Target, ribonuclease HII: MICGVDEAGRGPCFGPLVVAGVLVENDSKLVHIGVCDSKKLPPKRREQIASMIKTIASKYEIIVMPATDIDDLRKSMTLNELEVFMYSKIIEKLRPDICYVDAVDVKEERFGRDILLHLSKKPLMVSKHKADVNYPIVGAASILAKVTRDEHVRKIAQELEPKLNLPLGSGYPADPVTKQFLRTWMEQFKFLPPHVRASWETCQQLLRNQKTKRLDDFP

Starting design, a 69-residue minibinder: MSREQYRARLRRLMRRFRRLMAGGSSESEREASRTFHLILRLFDRLVRIYSNDDDDGSSSGRSRRRRRR

Backbone model:
Amino acid sequence: MICGVDEAGRGPCFGPLVVAGVLVENDSKLVHIGVCDSKKLPPKRREQIASMIKTIASKYEIIVMPATDIDDLRKSMTLNELEVFMYSKIIEKLRPDICYVDAVDVKEERFGRDILLHLSKKPLMVSKHKADVNYPIVGAASILAKVTRDEHVRKIAQELEPKLNLPLGSGYPADPVTKQFLRTWMEQFKFLPPHVRASWETCQQLLRNQKTKRLDDFP
Amino acid sequence: MSREQYRARLRRLMRRFRRLMAGGSSESEREASRTFHLILRLFDRLVRIYSNDDDDGSSSGRSRRRRRR
């Protein structure tokens, strides 16, 4: 049995971190549906491919970690360590013989490798660059993670966008749409919106800017 | 146990695990492995999990987490 594991939502300041794993006997059906080309497809088609992956997989697991839990757990672990524990949970549940991951996602740091040594069943770990493009099993995990993350972000947008009549955007700090949403939110409400990662530098800068404006009120 | 209590316990276990990993004895390694699995169990209390082996846990809506109201 082989599996692929991948994440979505590591960089954004809104929404959850999602890790997904897919277990199959072989990747022939995944190659057939074109999982490695899915990034070129419209979101609706990608959702259809995600549904097909769930049918093809012998087993799949998807873990969703909300922003508030990320902020809290980062008081005692790095984001990289948190991801390794989320990967470990997926691998422990899937129990593969071989596990494929992107080399960027599995850090070469000694601590990350040492964590994986505690798995009950230790798979052969195969770490490759651009694994989501080059290995259908990782591409499948990537699609499940992204579709799931995008669904959660869509629900966040449905909750928050009406309060400003502005689009939320992608949730990434560099996205001008997201930047404008955050600035306007802070101007109106004076607090960070729900579902943000308060510990991200983007969010900390917004809080500092708000504090500076309040200090301007003192002689 | 509240969500905040689960998070606090998970943070304590993580600090413990890191200390045990720095140790060099076989006893430290065995205790590290037990702590590792406790950490993974507590993740179940905090994360939303979707899988094809729990029919009531489809993404529709309710898993045992506080994903509902």

The site is a largely helical face of the target. Its hydrophobic residues, including Leu73, Met77, Phe85, Phe111 and Ile115, are bordered by Asp69, Asp72, Glu81, Lys89, Glu92 and His118, and by a strand running from Ser58 to Met65. The binder lays two helices across this face. All structures are predicted, and each effect on binding is a computational judgment of the modelled interface, not a measurement. Each step modifies the baseline, meaning the best design so far, and is compared with it.

Step 1 is Leu40→Phe in the binder's second helix, where leucine lies against target Ser88, Lys89 and Glu92. Predicted binding is reduced. The ring reaches the same residues, but a backbone hydrogen bond to Lys89 is lost, as is the bond from binder His37 to target Glu92. The extra bulk probably disturbs the seating of the helix.

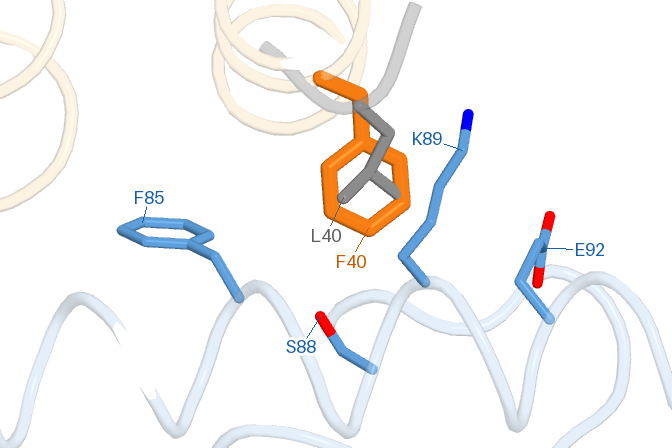
Leu40→Phe beside target Phe85, Ser88, Lys89 and Glu92, with the old side chain gray, the new one orange and target residues blue. In every panel, a dashed line is a polar contact in that particular model; some don't hold up in repeat predictions, and the text doesn't count them.

Step 2, Phe43→Tyr, alters a second-helix ring that contacts target Met65, Leu82, Phe85 and Met86. Predicted binding is essentially unchanged, and the mutation is not kept. Tyrosine preserves most of the packing and hydrogen-bonds to the Leu82 backbone, which may just repay the cost of burying its hydroxyl.

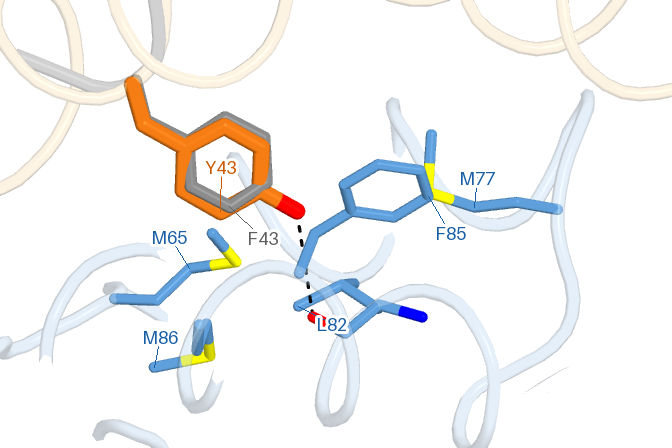
Phe43→Tyr among target Met65, Met77, Leu82, Phe85 and Met86.

Step 3 pairs Leu40→Asn with Tyr50→Phe. The leucine rests on target Ser88, Lys89 and Glu92, while the tyrosine, in the binder's strand, grazes target Val64 and His152. The variant is a much poorer predicted binder. It cannot be placed reliably on the target, so its contacts are unknown. Loss of either the leucine's nonpolar surface or the tyrosine's hydroxyl could be responsible.

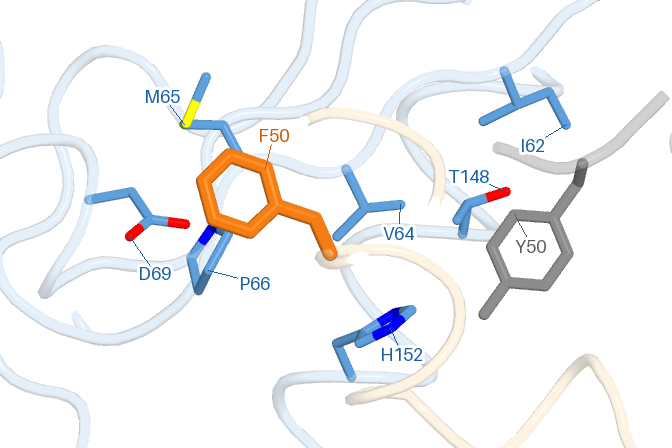
Tyr50→Phe, with the variant superimposed on the earlier pose, near target Ile62, Val64, Thr148 and His152.

Step 4 combines Arg18→Tyr and Ala32→Tyr. Arg18, in the first helix, forms a salt bridge with target Glu81 and a hydrogen bond to the target's Ser76 backbone; Ala32, in the second, only brushes target His118. Predicted affinity is far lower. Tyr18 meets target Met77 and Phe111 and hydrogen-bonds to Glu81. Tyr32 settles against His118, which loses contact with binder Phe17 and Met21. The missing salt bridge and crowding at His118 are both plausible causes.

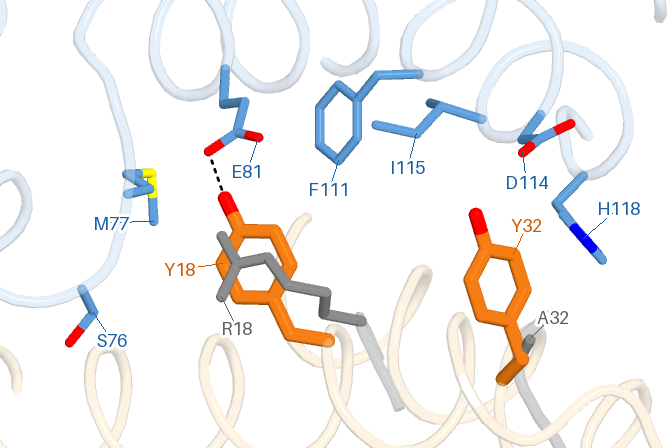
Arg18→Tyr and Ala32→Tyr with target Ser76, Met77, Glu81, Phe111 and His118.

Step 5 makes Arg11→Asn in the first helix. The arginine stretches along target Leu73, Lys75 and Ser76 and forms a salt bridge with Asp72. This variant is expected to be a weaker binder. Asparagine hydrogen-bonds to Ser76 and the Asp72 backbone, but the binder shifts and its Phe17 leaves target Phe85 and Phe111. A short, neutral side chain apparently cannot replace arginine's reach and charge.

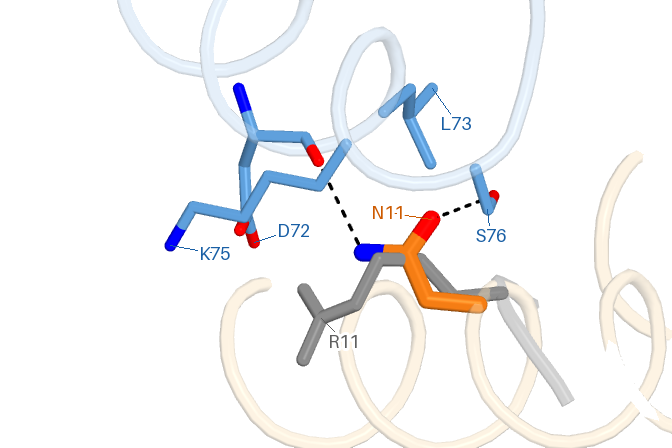
Arg11→Asn facing target Asp72, Leu73, Lys75 and Ser76.

Step 6, Phe36→Trp, changes a second-helix residue surrounded by target Phe85, Ser88, Ile115, His118 and Leu119. The mutation is predicted to destabilize the complex severely. No dependable binding geometry emerges, and the indole may simply be too large for this pocket.

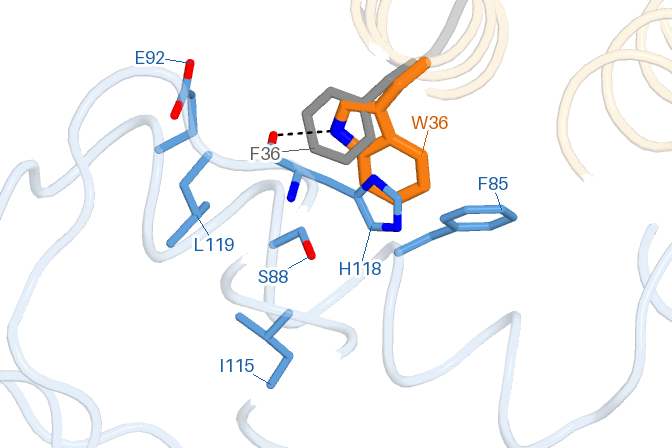
Phe36→Trp with target Phe85, Ser88, Ile115, His118 and Leu119.

Step 7 introduces His37→Lys and Ser51→Lys. The histidine hydrogen-bonds from the second helix to target Glu92, whereas the serine, in the strand, has no consistent partner. Predicted binding is greatly reduced. Lys37 only skims target His118 instead of pairing with Glu92, and Lys51 finds no lasting contact. In the first helix, binder Arg7 loses target Asp69, and binder Leu10 loses target Leu73. Removing the histidine's bond may contribute, but the mutations cannot be separated.

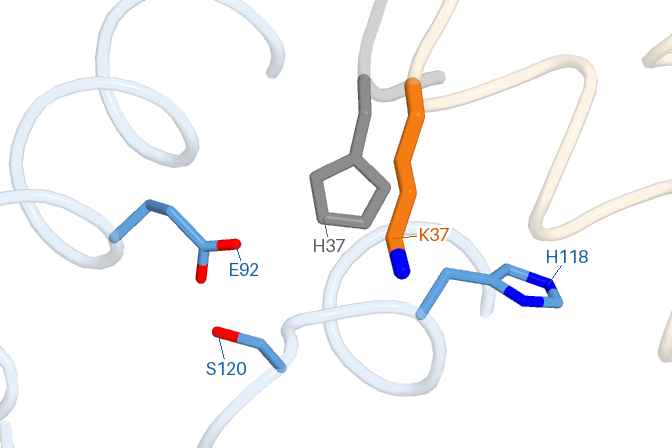
His37→Lys near target Glu92, His118 and Ser120.

Step 8 joins Phe36→Leu, in the pocket between target Phe85 and His118, with Tyr50→Phe, which lies loosely by target Val64 and His152. A far weaker binder is expected. Its placement is too uncertain to assign contacts. Leucine may underfill the pocket, although Tyr50→Phe, shared with step 3, could also be at fault.

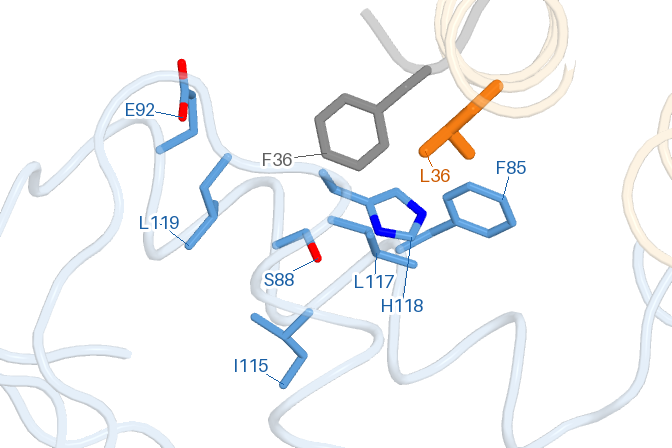
Phe36→Leu amid target Phe85, Ser88, Ile115, His118 and Leu119.

Step 9 is Leu40→Tyr, again at the position over target Ser88, Lys89 and Glu92. Predicted affinity is much lower. Tyrosine retains only Lys89, the binder moves, and its first helix gives up contacts with target Leu73, Ser76 and Phe85. Together with step 1, this suggests that aromatic rings fit poorly here.

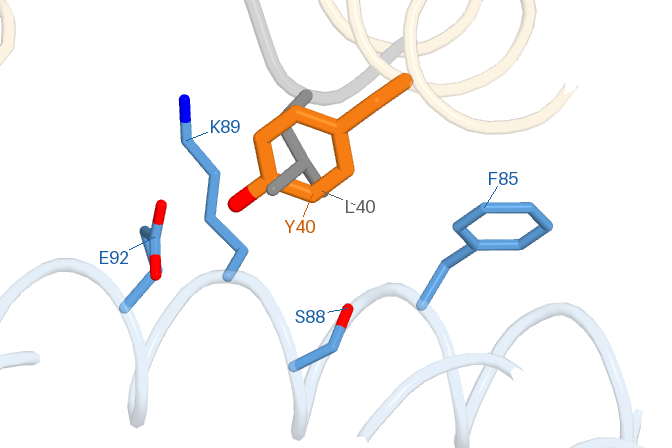
Leu40→Tyr beside target Phe85, Ser88, Lys89 and Glu92.

Step 10 places Glu29→Pro and Ile39→Arg in the second helix. The glutamate scarcely reaches target His118, and the isoleucine leans on target Phe85. The pair is predicted to destabilize the complex strongly, and the binder has no trustworthy modelled position. Proline could disturb the helix, and arginine would bring a charge to a hydrophobic contact.

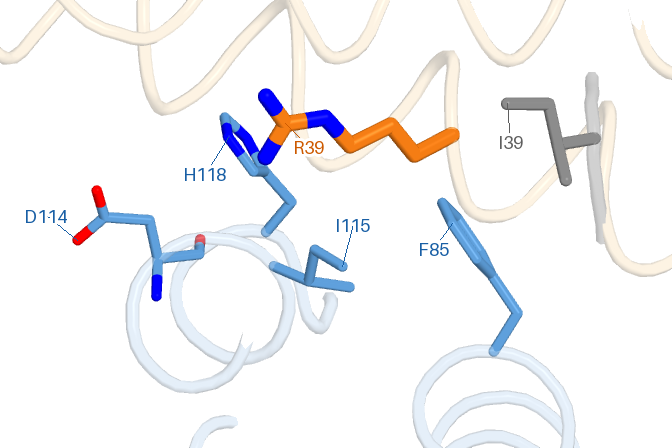
Ile39→Arg, with the variant overlaid on the earlier pose, near target Phe85, Asp114, Ile115 and His118.

Step 11, still from the starting design, makes Ile39→Met at that same contact with target Phe85. Predicted binding is improved, and this variant becomes the baseline. Methionine keeps the contact while its neighbors adjust: Phe85 gains binder Leu40 and loses binder Phe17, binder Ser33 packs against target His118, and binder Phe43 trades target Leu82 for Ile63. A flexible, unbranched side chain probably lets the helix settle more comfortably.

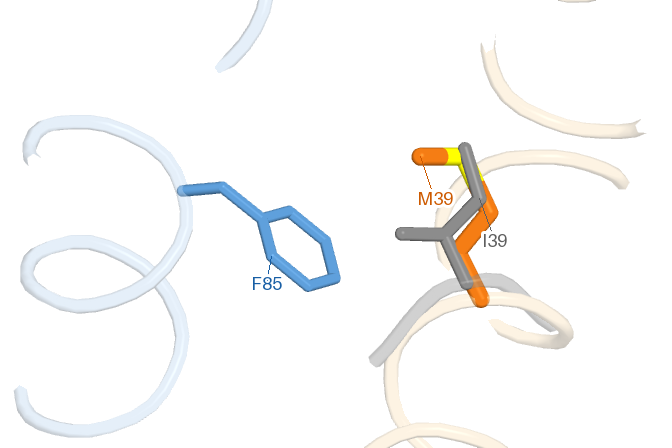
Ile39→Met next to target Phe85.

Step 12 tests Phe36→Tyr in the pocket lined by target Phe85, Ser88, Ile115, His118 and Leu119. The result is a poorer predicted binder than the new baseline. Tyrosine keeps these contacts and adds a hydrogen bond to target Glu92, while binder Ser33 loses its packing against His118. The contacts do not readily explain the decline; stripping water from the hydroxyl may cost more than the bond returns.

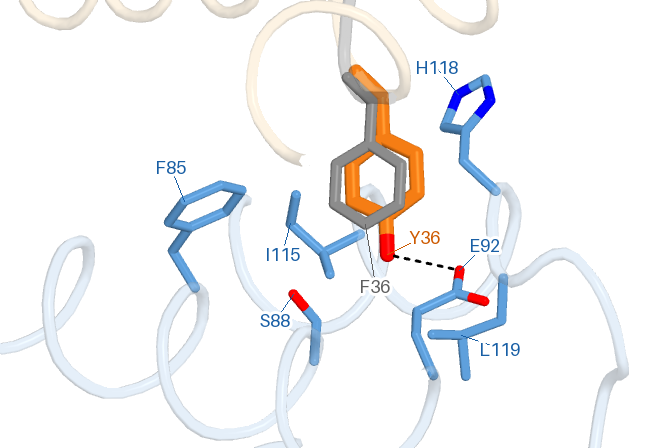
Phe36→Tyr with target Phe85, Ser88, Glu92, Ile115, His118 and Leu119.

Step 13 combines Phe43→Leu and Ile49→Leu. The ring now touches target Ile63, Met65, Phe85, Met86 and Lys89, and the isoleucine, in the strand, makes marginal contact with target Glu61 through Ile63. Predicted affinity is about the same, so neither mutation is retained. Leu43 keeps only Phe85 and Lys89, but Leu49 engages Ile63 and binder Leu10 reaches Phe85. Gains and losses in packing may cancel.

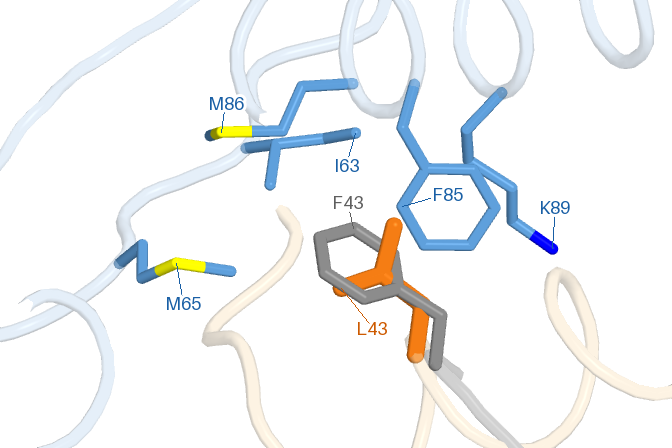
Phe43→Leu among target Ile63, Met65, Phe85, Met86 and Lys89.

Step 14, Ser51→Ala, trims a strand residue that rests against target Glu61 in this baseline. Predicted binding is effectively unchanged, and serine stays. Alanine only grazes target Tyr60 and Glu61, while binder Ile49 picks up Glu61 and binder Leu46 meets target Asp69. The hydroxyl appears dispensable.

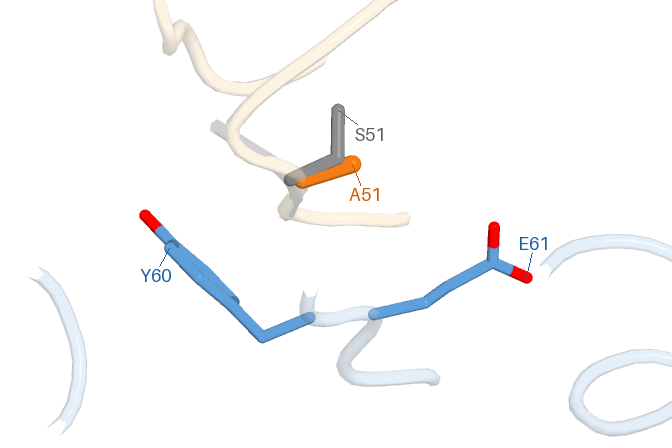
Ser51→Ala beside target Tyr60 and Glu61.

Step 15 pairs Met14→Tyr with Phe43→Leu. The methionine, in the first helix, contacts target Met77 and Phe111; the phenylalanine spans target Ile63, Met65, Phe85, Met86 and Lys89. The variant is expected to be a stronger binder, and both mutations enter the baseline. Tyr14 keeps the methionine's partners, adds target Ser76 and hydrogen-bonds to target Glu81, while Leu43 again holds just Phe85 and Lys89. Tyrosine plausibly suits a hydrophobic patch with an acidic rim, but neither mutation is tested alone, so the gain belongs to the pair.

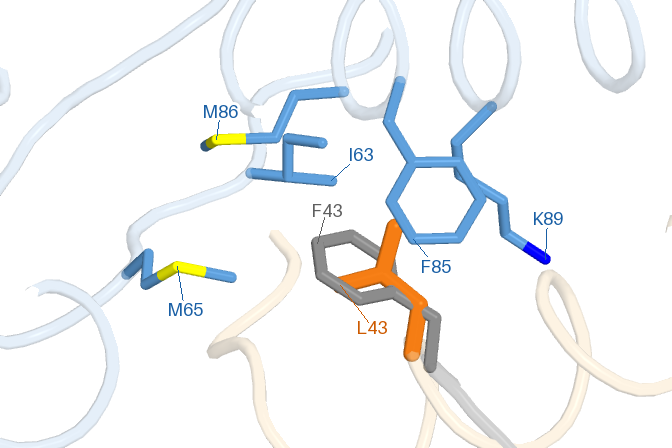
Phe43→Leu shown with target Ile63, Met65, Phe85, Met86 and Lys89.

Step 16 makes Arg62→Glu and Arg64→Ile in the binder's C-terminal tail, where neither arginine has a persistent target contact. Predicted affinity remains similar, and the baseline stands. The new residues are equally unengaged, which probably explains why the change in charge matters little.

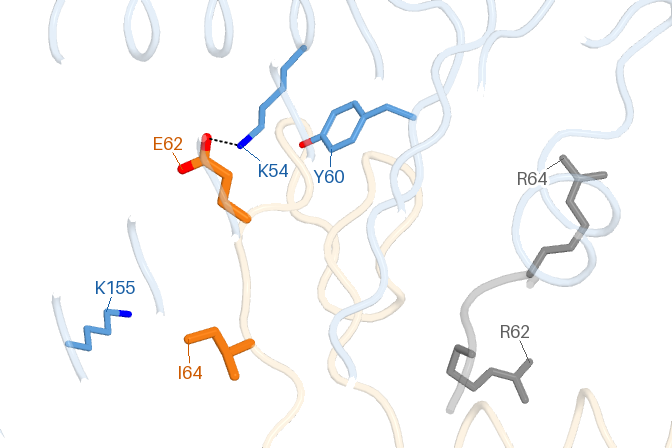
Arg62→Glu and Arg64→Ile, with the old binder superimposed on the new pose, alongside target Lys54, Tyr60 and Lys155.

The best design overall comes from step 15 and carries Met14→Tyr, Ile39→Met and Phe43→Leu. It is a far better predicted binder than the starting design, and its interface is modelled with confidence.

Final sequence: MSREQYRARLRRLYRRFRRLMAGGSSESEREASRTFHLMLRLLDRLVRIYSNDDDDGSSSGRSRRRRRR

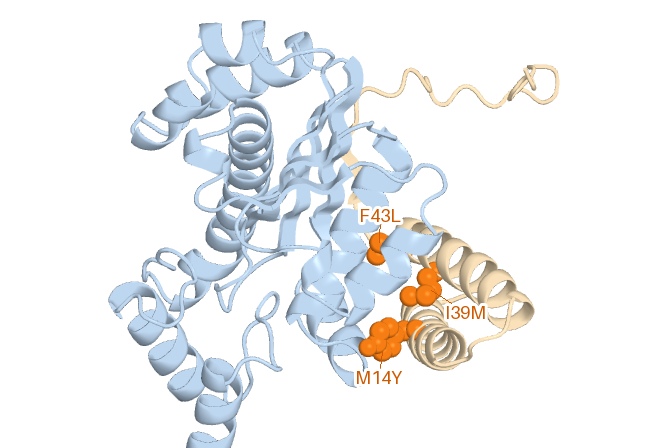
The final complex, with the target pale blue, the binder pale orange and side chains that differ from the start as orange spheres.

Against this target, the predictions favor a closely fitted hydrophobic face on the binder's second helix: phenylalanine at 36 by target Ile115 and His118, with methionine at 39 and leucine at 40 over target Phe85. Position 43 is more permissive, accepting phenylalanine, tyrosine or, in the combinations tried, leucine. On the first helix they favor Arg11 against target Asp72, and the best design directs both Tyr14 and Arg18 toward target Glu81 and Phe111. That design also bonds His37 to target Glu92 and Asp44 to target Lys89, and its Arg48 and Tyr50 pair through the backbone with the target strand.

The predictions disfavor tryptophan or tyrosine at binder position 36, aromatic rings at 40 and asparagine at 11. Replacing Arg18, His37 or Tyr50, or putting a charge at 39, also warrants caution, although that evidence comes only from paired mutations. An added hydrogen bond does not by itself raise predicted affinity, and seems most useful where the surrounding packing and salt bridges survive.